# Side-chain changes in a nanobody directed at ribosome silencing factor

A surface that mixes aromatic rings with charged side chains poses two chemical problems at once. A binder must cover the nonpolar groups closely, yet leave each charge either in water or beside a suitable partner. The site examined here, on ribosome silencing factor from Acholeplasma, was of this kind.

Target sequence: MQLLQQTIEILEKINAQDITVYEFLEKSPFYDYFVVATVNERASQSAVGYFNETLKSSIKQVEGKGQTGWLLIDLGDIVVHLFGEKDREFYGFDKRFMELKKKI

Starting nanobody sequence: EVQLVESGGGLVQPGRSLTLSCAASGFTVSLKITGWYRQAPGKQRELVAAIFRGRTYYIDSVRGRFTISRDNAKNSIYLQMNSLRPEDTALYYCARQGPNGIFYDDFLYWGQGTQVTVSS

Here is the predicted structure of the unmutated complex.
């Protein structure tokens, strides 16, 4: 729970939009949450730096760094997915996981 | 290019053990959910076991008998199968999650399979 709150706070600092949390409970033995948000190019480029400032020891991997569209920051129990607006719709996480949405 | 190559299958008597191996290439095995499926003749593929980081999953029929493991240096996963039963007879596939998979509903990359036959 503390890692989730810290993640949301970081995403708010970079002005990520539509921050949405999906809670897997028993549906995945491997992840507790996906945190999905929409970012512009500026926010995408800065995001890893902000996560490194407070959560460096929690970062297991980063995929898509230096690209736009889909940035993945793996914090172990939480995986953060940062999309450009059109890319978020294209990959369809919100439709796929809509029944797992956790109230903010 | 993702490739998964299984080995270690064979014919064994009930109660014996086998170890299946899966050599992975085109991705780092520790960074993706990977696992083993099996398909008996005339049946659908079914998940057997899966591993990601320090967590493992097993279906009820193999829990306590099978152990999945990973060797990051060899980029490989393994399935230790103990106390084999005739019902374990199947073609066993090494598998990896698809791009947005969270568990069993999105294993999209498969090997060719290795046959395990448990018979007297």
């Amino acid at each position: 729970m503390q890692l989730l709150q810290q993640t949301i706070e970081i995403l708010e600092k970079i002005n990520a939009q539509d921050i949405t949390v999906y809670e897997f409970l028993e549906k995945s033995p491997f992840y507790d949450y996906f945190v999905v948000a929409t970012v512009n190019e500026r926010a995408s480029q800065s995001a890893v730096g902000y996560f490194n400032e407070t959560l460096k020891s929690s970062i297991k991997q980063v995929e898509g760094k230096g690209q736009t569209g889909w940035l993945l920051i793996d914090l172990g129990d939480i995986v953060v997915h940062l999309f450009g607006e059109k890319d978020r719709e294209f990959y369809g996480f919100d439709k796929r996981f809509m029944e797992l949405k956790k109230k903010i | 290019e993702v490739q998964l190559v299984e080995s270690g299958g064979g014919l064994v008597q009930p109660g014996r053990s086998l170890t299946l191996s899966c050599a992975a290439s085109g991705f780092t095995v520790s960074l993706k959910i990977t696992g083993w499926y099996r398909q008996a003749p005339g049946k659908q593929r079914e998940l057997v076991a899966a591993i990601f980081r320090g967590r493992t999953y097993y279906i009820d029929s193999v829990r306590g008998r099978f152990t999945i493991s990973r060797d990051n240096a060899k980029n490989s996963i393994y399935l230790q199968m103990n106390s084999l039963r005739p019902e374990d007879t199947a073609l066993y596939y090494c598998a990896r999650q698809g791009p947005n998979g969270i568990f069993y509903d999105d294993f999209l990359y498969w090997g060719q399979g290795t046959q395990v036959t448990v018979s007297s």

All structures and binding outcomes below were computed, and none was measured. Each step made one change to the reference, meaning the best design up to that point. Residues are numbered sequentially along each chain, not by an antibody convention.

## Step 1: Ile102 to Glu

Binder Ile102, in the CDR3 loop, was changed to Glu. Its original contacts were unknown because the starting design could not be placed reliably on the target. The variant was inferior by the score. Its placement was also uncertain, so no contact could explain the cost of exchanging a hydrocarbon side chain for an acid.

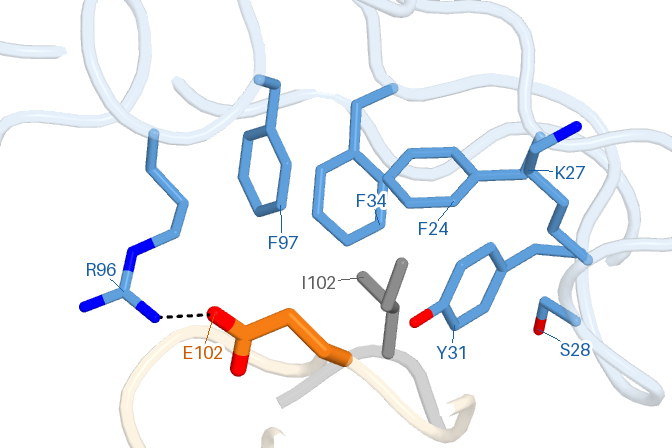
Ile102 to Glu, with the old side chain in gray, the new one in orange and target residues, including Phe24, Tyr31, Phe34 and Phe97, in blue. Each close-up shows one of several predicted models, with close polar atoms joined by dashes; some don't hold up in repeat predictions, and the text doesn't count them.

## Step 2: Leu31 to Tyr

In CDR1, binder Leu31, which had no assignable partners, was replaced by the larger, aromatic Tyr. By the score, this design was inferior to the reference. It gave no dependable binding geometry, leaving the cause open.

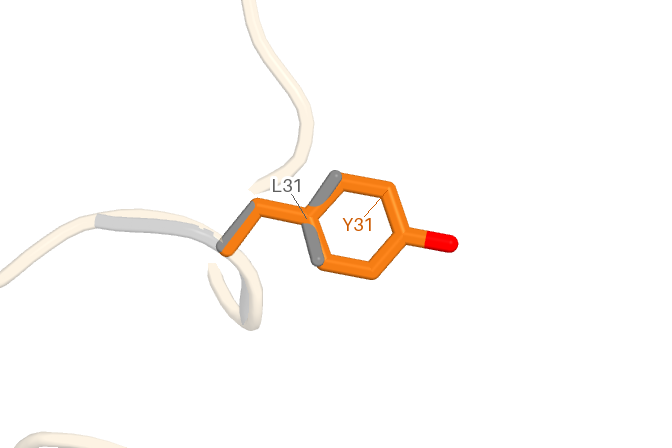
Leu31 to Tyr, with the old binder laid onto the new pose and no target residue near enough to be drawn.

## Step 3: Ile33 to Phe

Changing binder Ile33 to Phe put a flat ring in place of a branched CDR1 side chain whose contacts were undefined. The result was inferior by the score. The ring may have been harder to accommodate, but the modelled complex was too uncertain to show this.

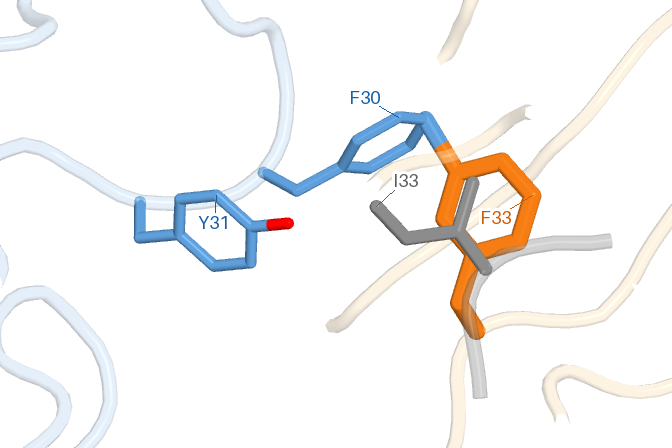
Ile33 to Phe, shown with target Phe30 and Tyr31.

## Step 4: Ile102 to Gly

Binder Ile102, still without established contacts, was changed to Gly. This variant proved inferior by the score, and its position on the target remained unresolved. Gly removes nonpolar surface and loosens the backbone, either of which could have mattered in CDR3.

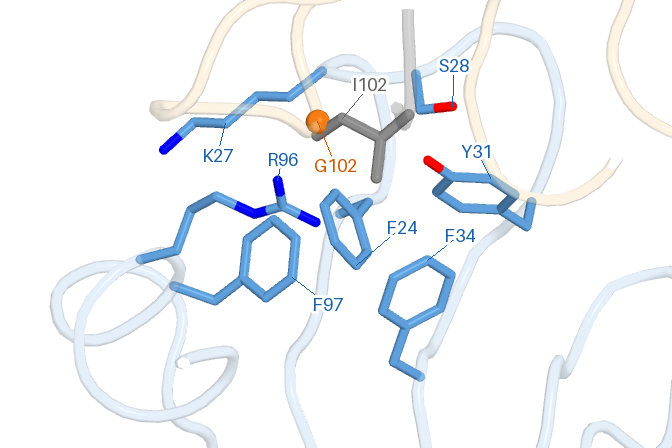
Ile102 to Gly, shown with target residues including Phe24, Ser28, Tyr31 and Phe34.

## Step 5: Phe103 to Trp

Binder Phe103, another CDR3 residue with undetermined partners, was enlarged to Trp. The two designs were comparable by the score, and the starting design remained the reference. Trp formed a hydrogen bond to the backbone of target Lys27 and lay against Ser28, Pro29 and Phe30. This target loop apparently had room for a larger ring, although the contacts brought no net advantage.

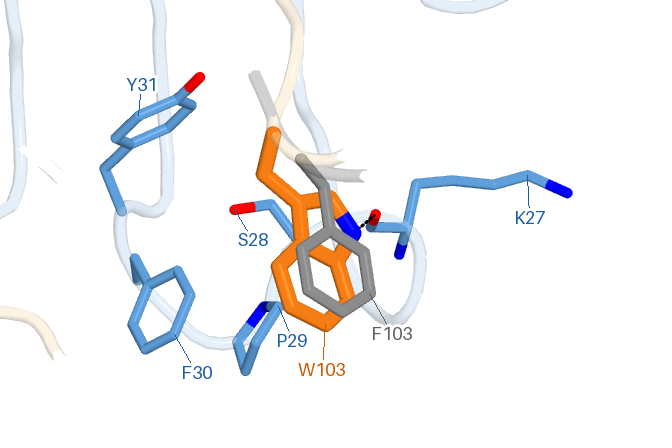
Phe103 to Trp, beside the target loop from Lys27 through Tyr31.

## Step 6: Arg55 to Lys

In CDR2, binder Arg55, for which no contacts could be assigned, was changed to Lys. The variant was superior by the score and became the reference. Lys55 rested against target Phe30. Lys keeps the positive charge but ends in a compact amine, so it may have fitted beside the ring more easily than the broad guanidinium group of Arg.

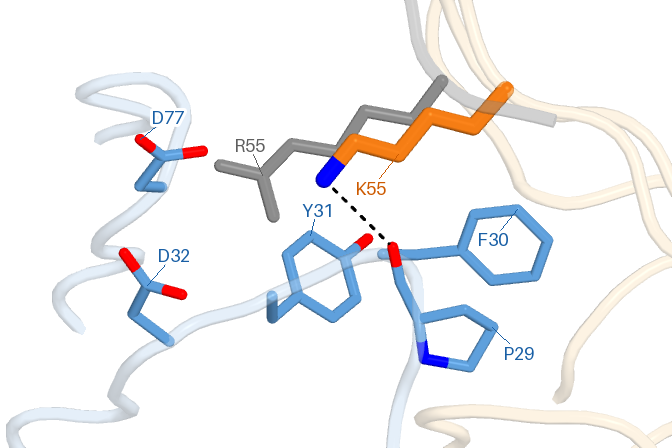
Arg55 to Lys, shown with target Pro29, Phe30, Tyr31, Asp32 and Asp77.

## Step 7: Leu31 to Asn

Binder Leu31 was changed to Asn. In the reference, Leu lay against target Gln61 and also made a backbone hydrogen bond to it. The new design was far superior by the score, and Asn31 was carried forward with Lys55.

Asn still touched Gln61, but the hydrogen bond was no longer seen, so the contacts did not explain the gain. A small polar amide may have suited this polar part of the target strand better than the more hydrophobic Leu or the bulky Tyr tried earlier.

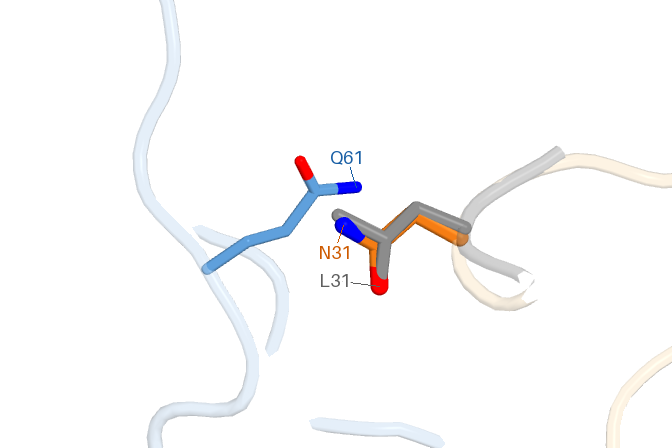
Leu31 to Asn, next to target Gln61.

## Step 8: Phe52 to Leu

Binder Phe52, which sat in CDR2 against target Phe30 and Tyr31, was replaced by Leu. This design was superior by the score and became the reference, now carrying Asn31, Leu52 and Lys55. Leu touched the same two rings, so an aromatic partner was not required here. A smaller, more adaptable hydrophobic group possibly fitted them with less crowding.

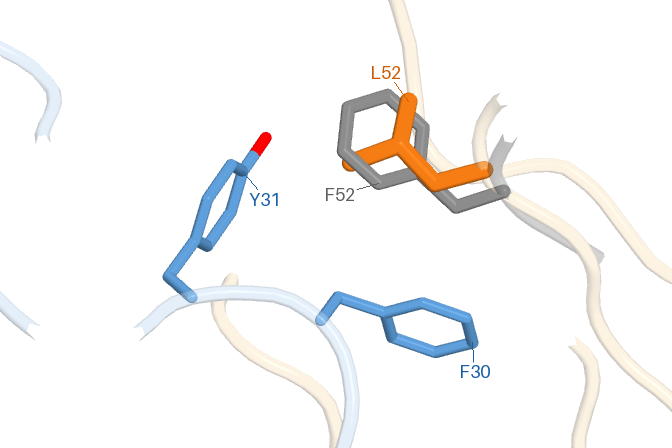
Phe52 to Leu, shown with target Phe30 and Tyr31.

## Step 9: Asp106 to Tyr

Binder Asp106 in CDR3, which formed a salt bridge with target Arg96, was changed to Tyr. By the score, the variant was inferior. Tyr made only glancing contact with Arg96. The likely cost was the loss of a complementary charge, with little packing from the ring in return.

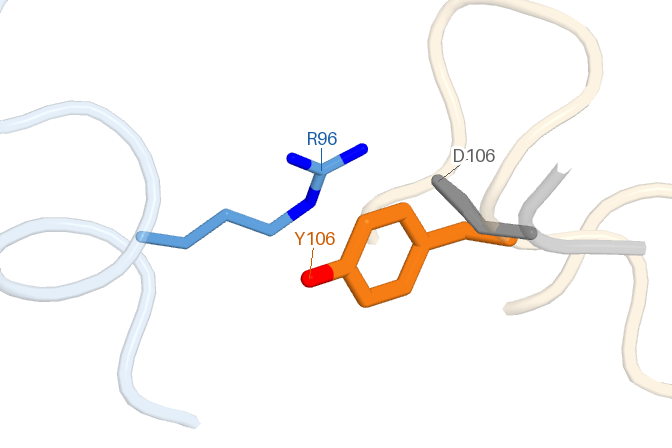
Asp106 to Tyr, near target Arg96.

## Step 10: Phe103 to Val

Binder Phe103, which covered target Pro29 and Phe30 in the reference, was reduced to Val. The resulting design was far inferior by the score.

Val only grazed target Phe24 and Lys27, and neighboring contacts shifted. Binder Asn100 lost its hydrogen bond to target Arg96 and its contact with Phe97, while binder Ile102 left target Phe24. New contacts from binder Ile102 to target Arg96 and from binder Tyr104 to target Pro29 did not compensate. Since Trp had been tolerated in the starting design, a large ring here probably helped to seat the whole CDR3 loop.

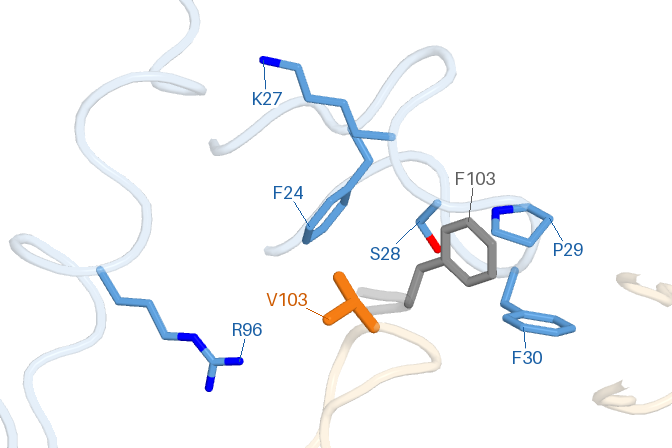
Phe103 to Val, shown with target residues including Phe24, Lys27, Pro29 and Phe30.

## Step 11: Arg53 to Tyr

In CDR2, binder Arg53 ran alongside target Lys60 and formed a salt bridge with Asp74. Changing it to Tyr gave a design that was far inferior by the score. Tyr retained the Lys60 contact and made a hydrogen bond to Asp74. Because both partners were kept, the result suggested that a neutral hydroxyl was a poor substitute for a positive charge opposite this carboxylate.

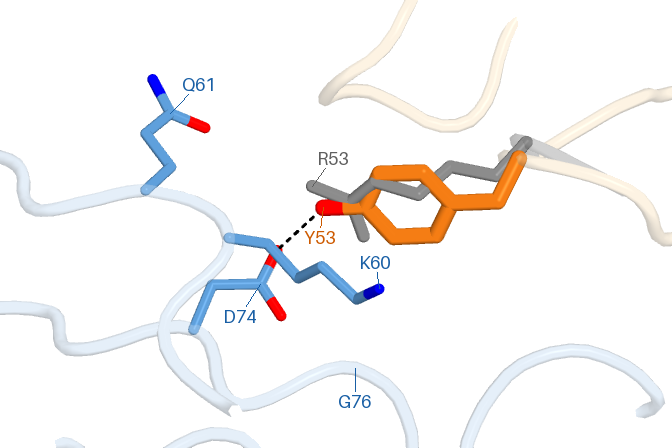
Arg53 to Tyr, shown with target Lys60, Gln61, Asp74 and Gly76.

## Step 12: Ile102 to Leu

Binder Ile102 was changed to its isomer Leu. In the reference, Ile nestled among target Phe24, Ser28, Tyr31, Phe34 and Phe97, with a backbone hydrogen bond to Ser28. The Leu design was inferior by the score. It preserved the hydrogen bond and the phenylalanine contacts but no longer packed against Ser28 or Tyr31. With size unchanged, the position of the branch seemed to determine how well this aromatic pocket was filled.

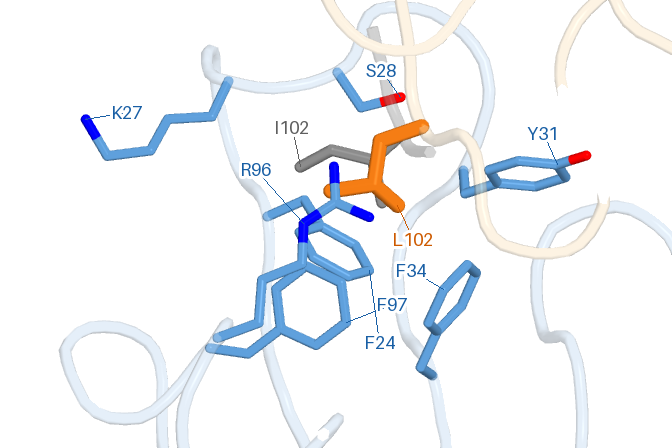
Ile102 to Leu, among target residues including Phe24, Ser28, Tyr31, Phe34 and Phe97.

## Step 13: Asn100 to Phe

Binder Asn100 in CDR3 was replaced by Phe. Asn had contacted the helical target residues Phe93, Arg96 and Phe97 and formed a hydrogen bond with Arg96. The change left the design inferior by the score.

Phe reached the same residues but lacked the hydrogen bond. Binder Gln97 also lost its hydrogen bond to target Tyr31, and binder Ile102 stopped packing against target Ser28 and Tyr31. The ring thus appeared to give up a polar anchor while disturbing its neighbors.

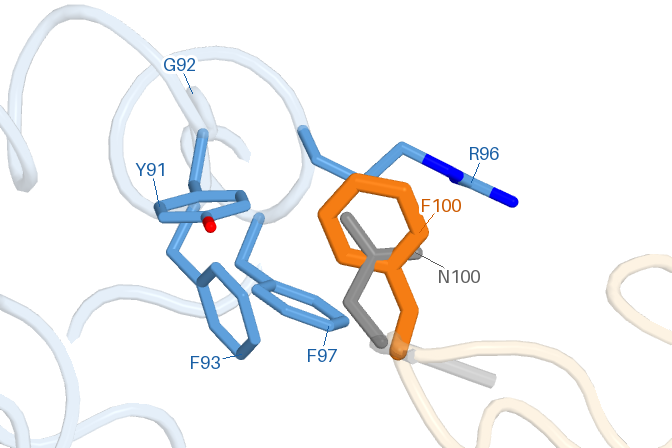
Asn100 to Phe, shown with target Tyr91, Gly92, Phe93, Arg96 and Phe97.

## Step 14: Ile102 to Thr

Binder Ile102, which occupied the aromatic pocket beside target Ser28, was changed to Thr. This variant was inferior to the reference by the score. Like Leu, Thr kept the backbone hydrogen bond and touched target Phe24, Phe34 and Phe97, but lost the packing against Ser28 and Tyr31. Thr branches as Ile does but is shorter and polar. Together with the Glu, Gly and Leu results, this pointed to a need for both the shape and the hydrophobic bulk of Ile.

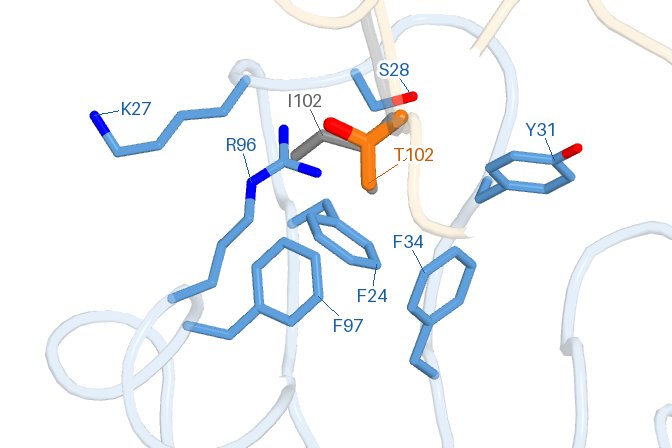
Ile102 to Thr, with target residues including Phe24, Ser28, Tyr31, Phe34 and Phe97.

## Step 15: Lys32 to Arg

Binder Lys32, the CDR1 partner in a salt bridge with target Glu63, was changed to Arg. By the score, Arg was inferior to Lys. The salt bridge persisted, so the contacts offered no explanation. The bulkier charged group may simply have fitted less well.

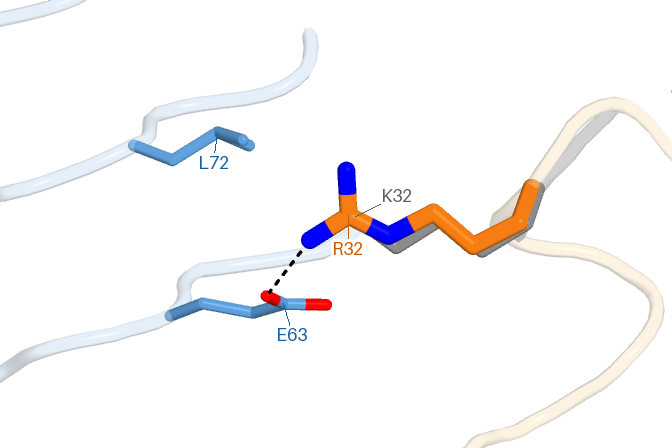
Lys32 to Arg, shown with target Glu63 and Leu72.

## Step 16: Asn100 to Trp

Binder Asn100, which touched target Phe93, Arg96 and Phe97 and was hydrogen-bonded to Arg96, was changed to Trp. The variant was about level with the reference by the score, and Asn was retained. Trp lay against Phe93 and Arg96 and made a hydrogen bond to the backbone of target Tyr91. Unlike Phe, Trp has a ring NH, and its alternative hydrogen bond may have offset the one lost.

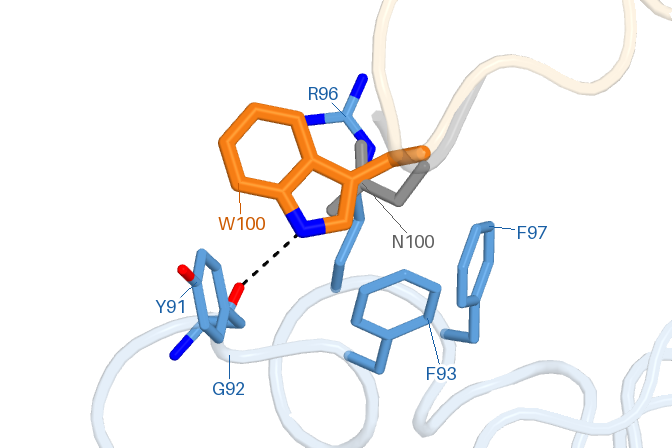
Asn100 to Trp, beside target Tyr91, Gly92, Phe93, Arg96 and Phe97.

## Step 17: Tyr104 to Leu

Binder Tyr104, a CDR3 residue with no persistent target contact, was replaced by Leu. The designs were roughly equivalent by the score, and the change was not kept. Leu likewise found no lasting partner, consistent with a position that contributed little to the interface.

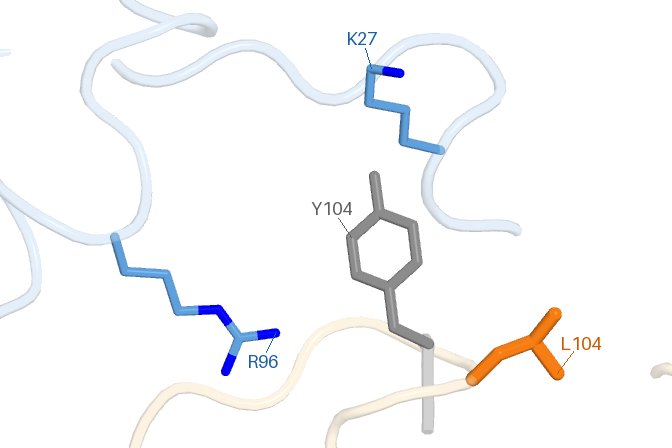
Tyr104 to Leu, shown with target Lys27 and Arg96.

## The design combining Leu31 to Asn, Phe52 to Leu and Arg55 to Lys

The best design overall was the reference established in step 8. It was far superior to the starting design by the score, and its interface was predicted with confidence.

Final nanobody sequence: EVQLVESGGGLVQPGRSLTLSCAASGFTVSNKITGWYRQAPGKQRELVAAILRGKTYYIDSVRGRFTISRDNAKNSIYLQMNSLRPEDTALYYCARQGPNGIFYDDFLYWGQGTQVTVSS

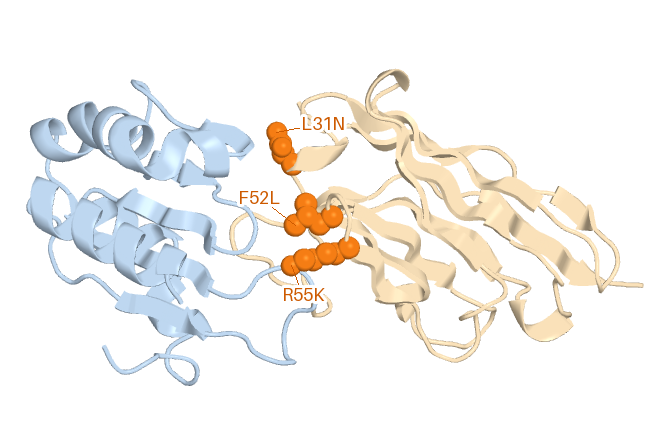
The whole final complex, with the target in pale blue, the binder in pale orange and the side chains that differ from the start as orange spheres.

## What the predictions favored at this site

The predictions favored closely fitted hydrophobic side chains against the target's aromatic residues. Binder position 102 called for Ile in the pocket lined by target Phe24, Tyr31, Phe34 and Phe97, and position 103 for a large ring over target Pro29 and Phe30. Target Phe30 was also contacted by binder Ile33, Ala50, Leu52 and Lys55, with Leu preferred to Phe at position 52. Binder Pro99 lay against target Trp70 and binder Gln97 was hydrogen-bonded to target Tyr31, but neither was varied.

Around this core, the predictions favored complementary charges. In the final model, binder Lys32, Arg53, Lys55 and Asp106 paired with target Glu63, Asp74, Asp77 and Arg96, respectively. Binder position 31 did best with the small, polar Asn beside target Gln61, and position 100 with a side chain capable of hydrogen bonding, either Asn or Trp.

The changes most clearly disfavored for predicted binding were shrinking the binder's ring at position 103 to Val and replacing its charge at position 53 with Tyr. Tyr at positions 31 or 106 and Phe at positions 33 or 100 were also unfavorable. Even Ile102 to Leu and Lys32 to Arg carried a cost, suggesting that this site was sensitive to side-chain shape as well as to chemical class.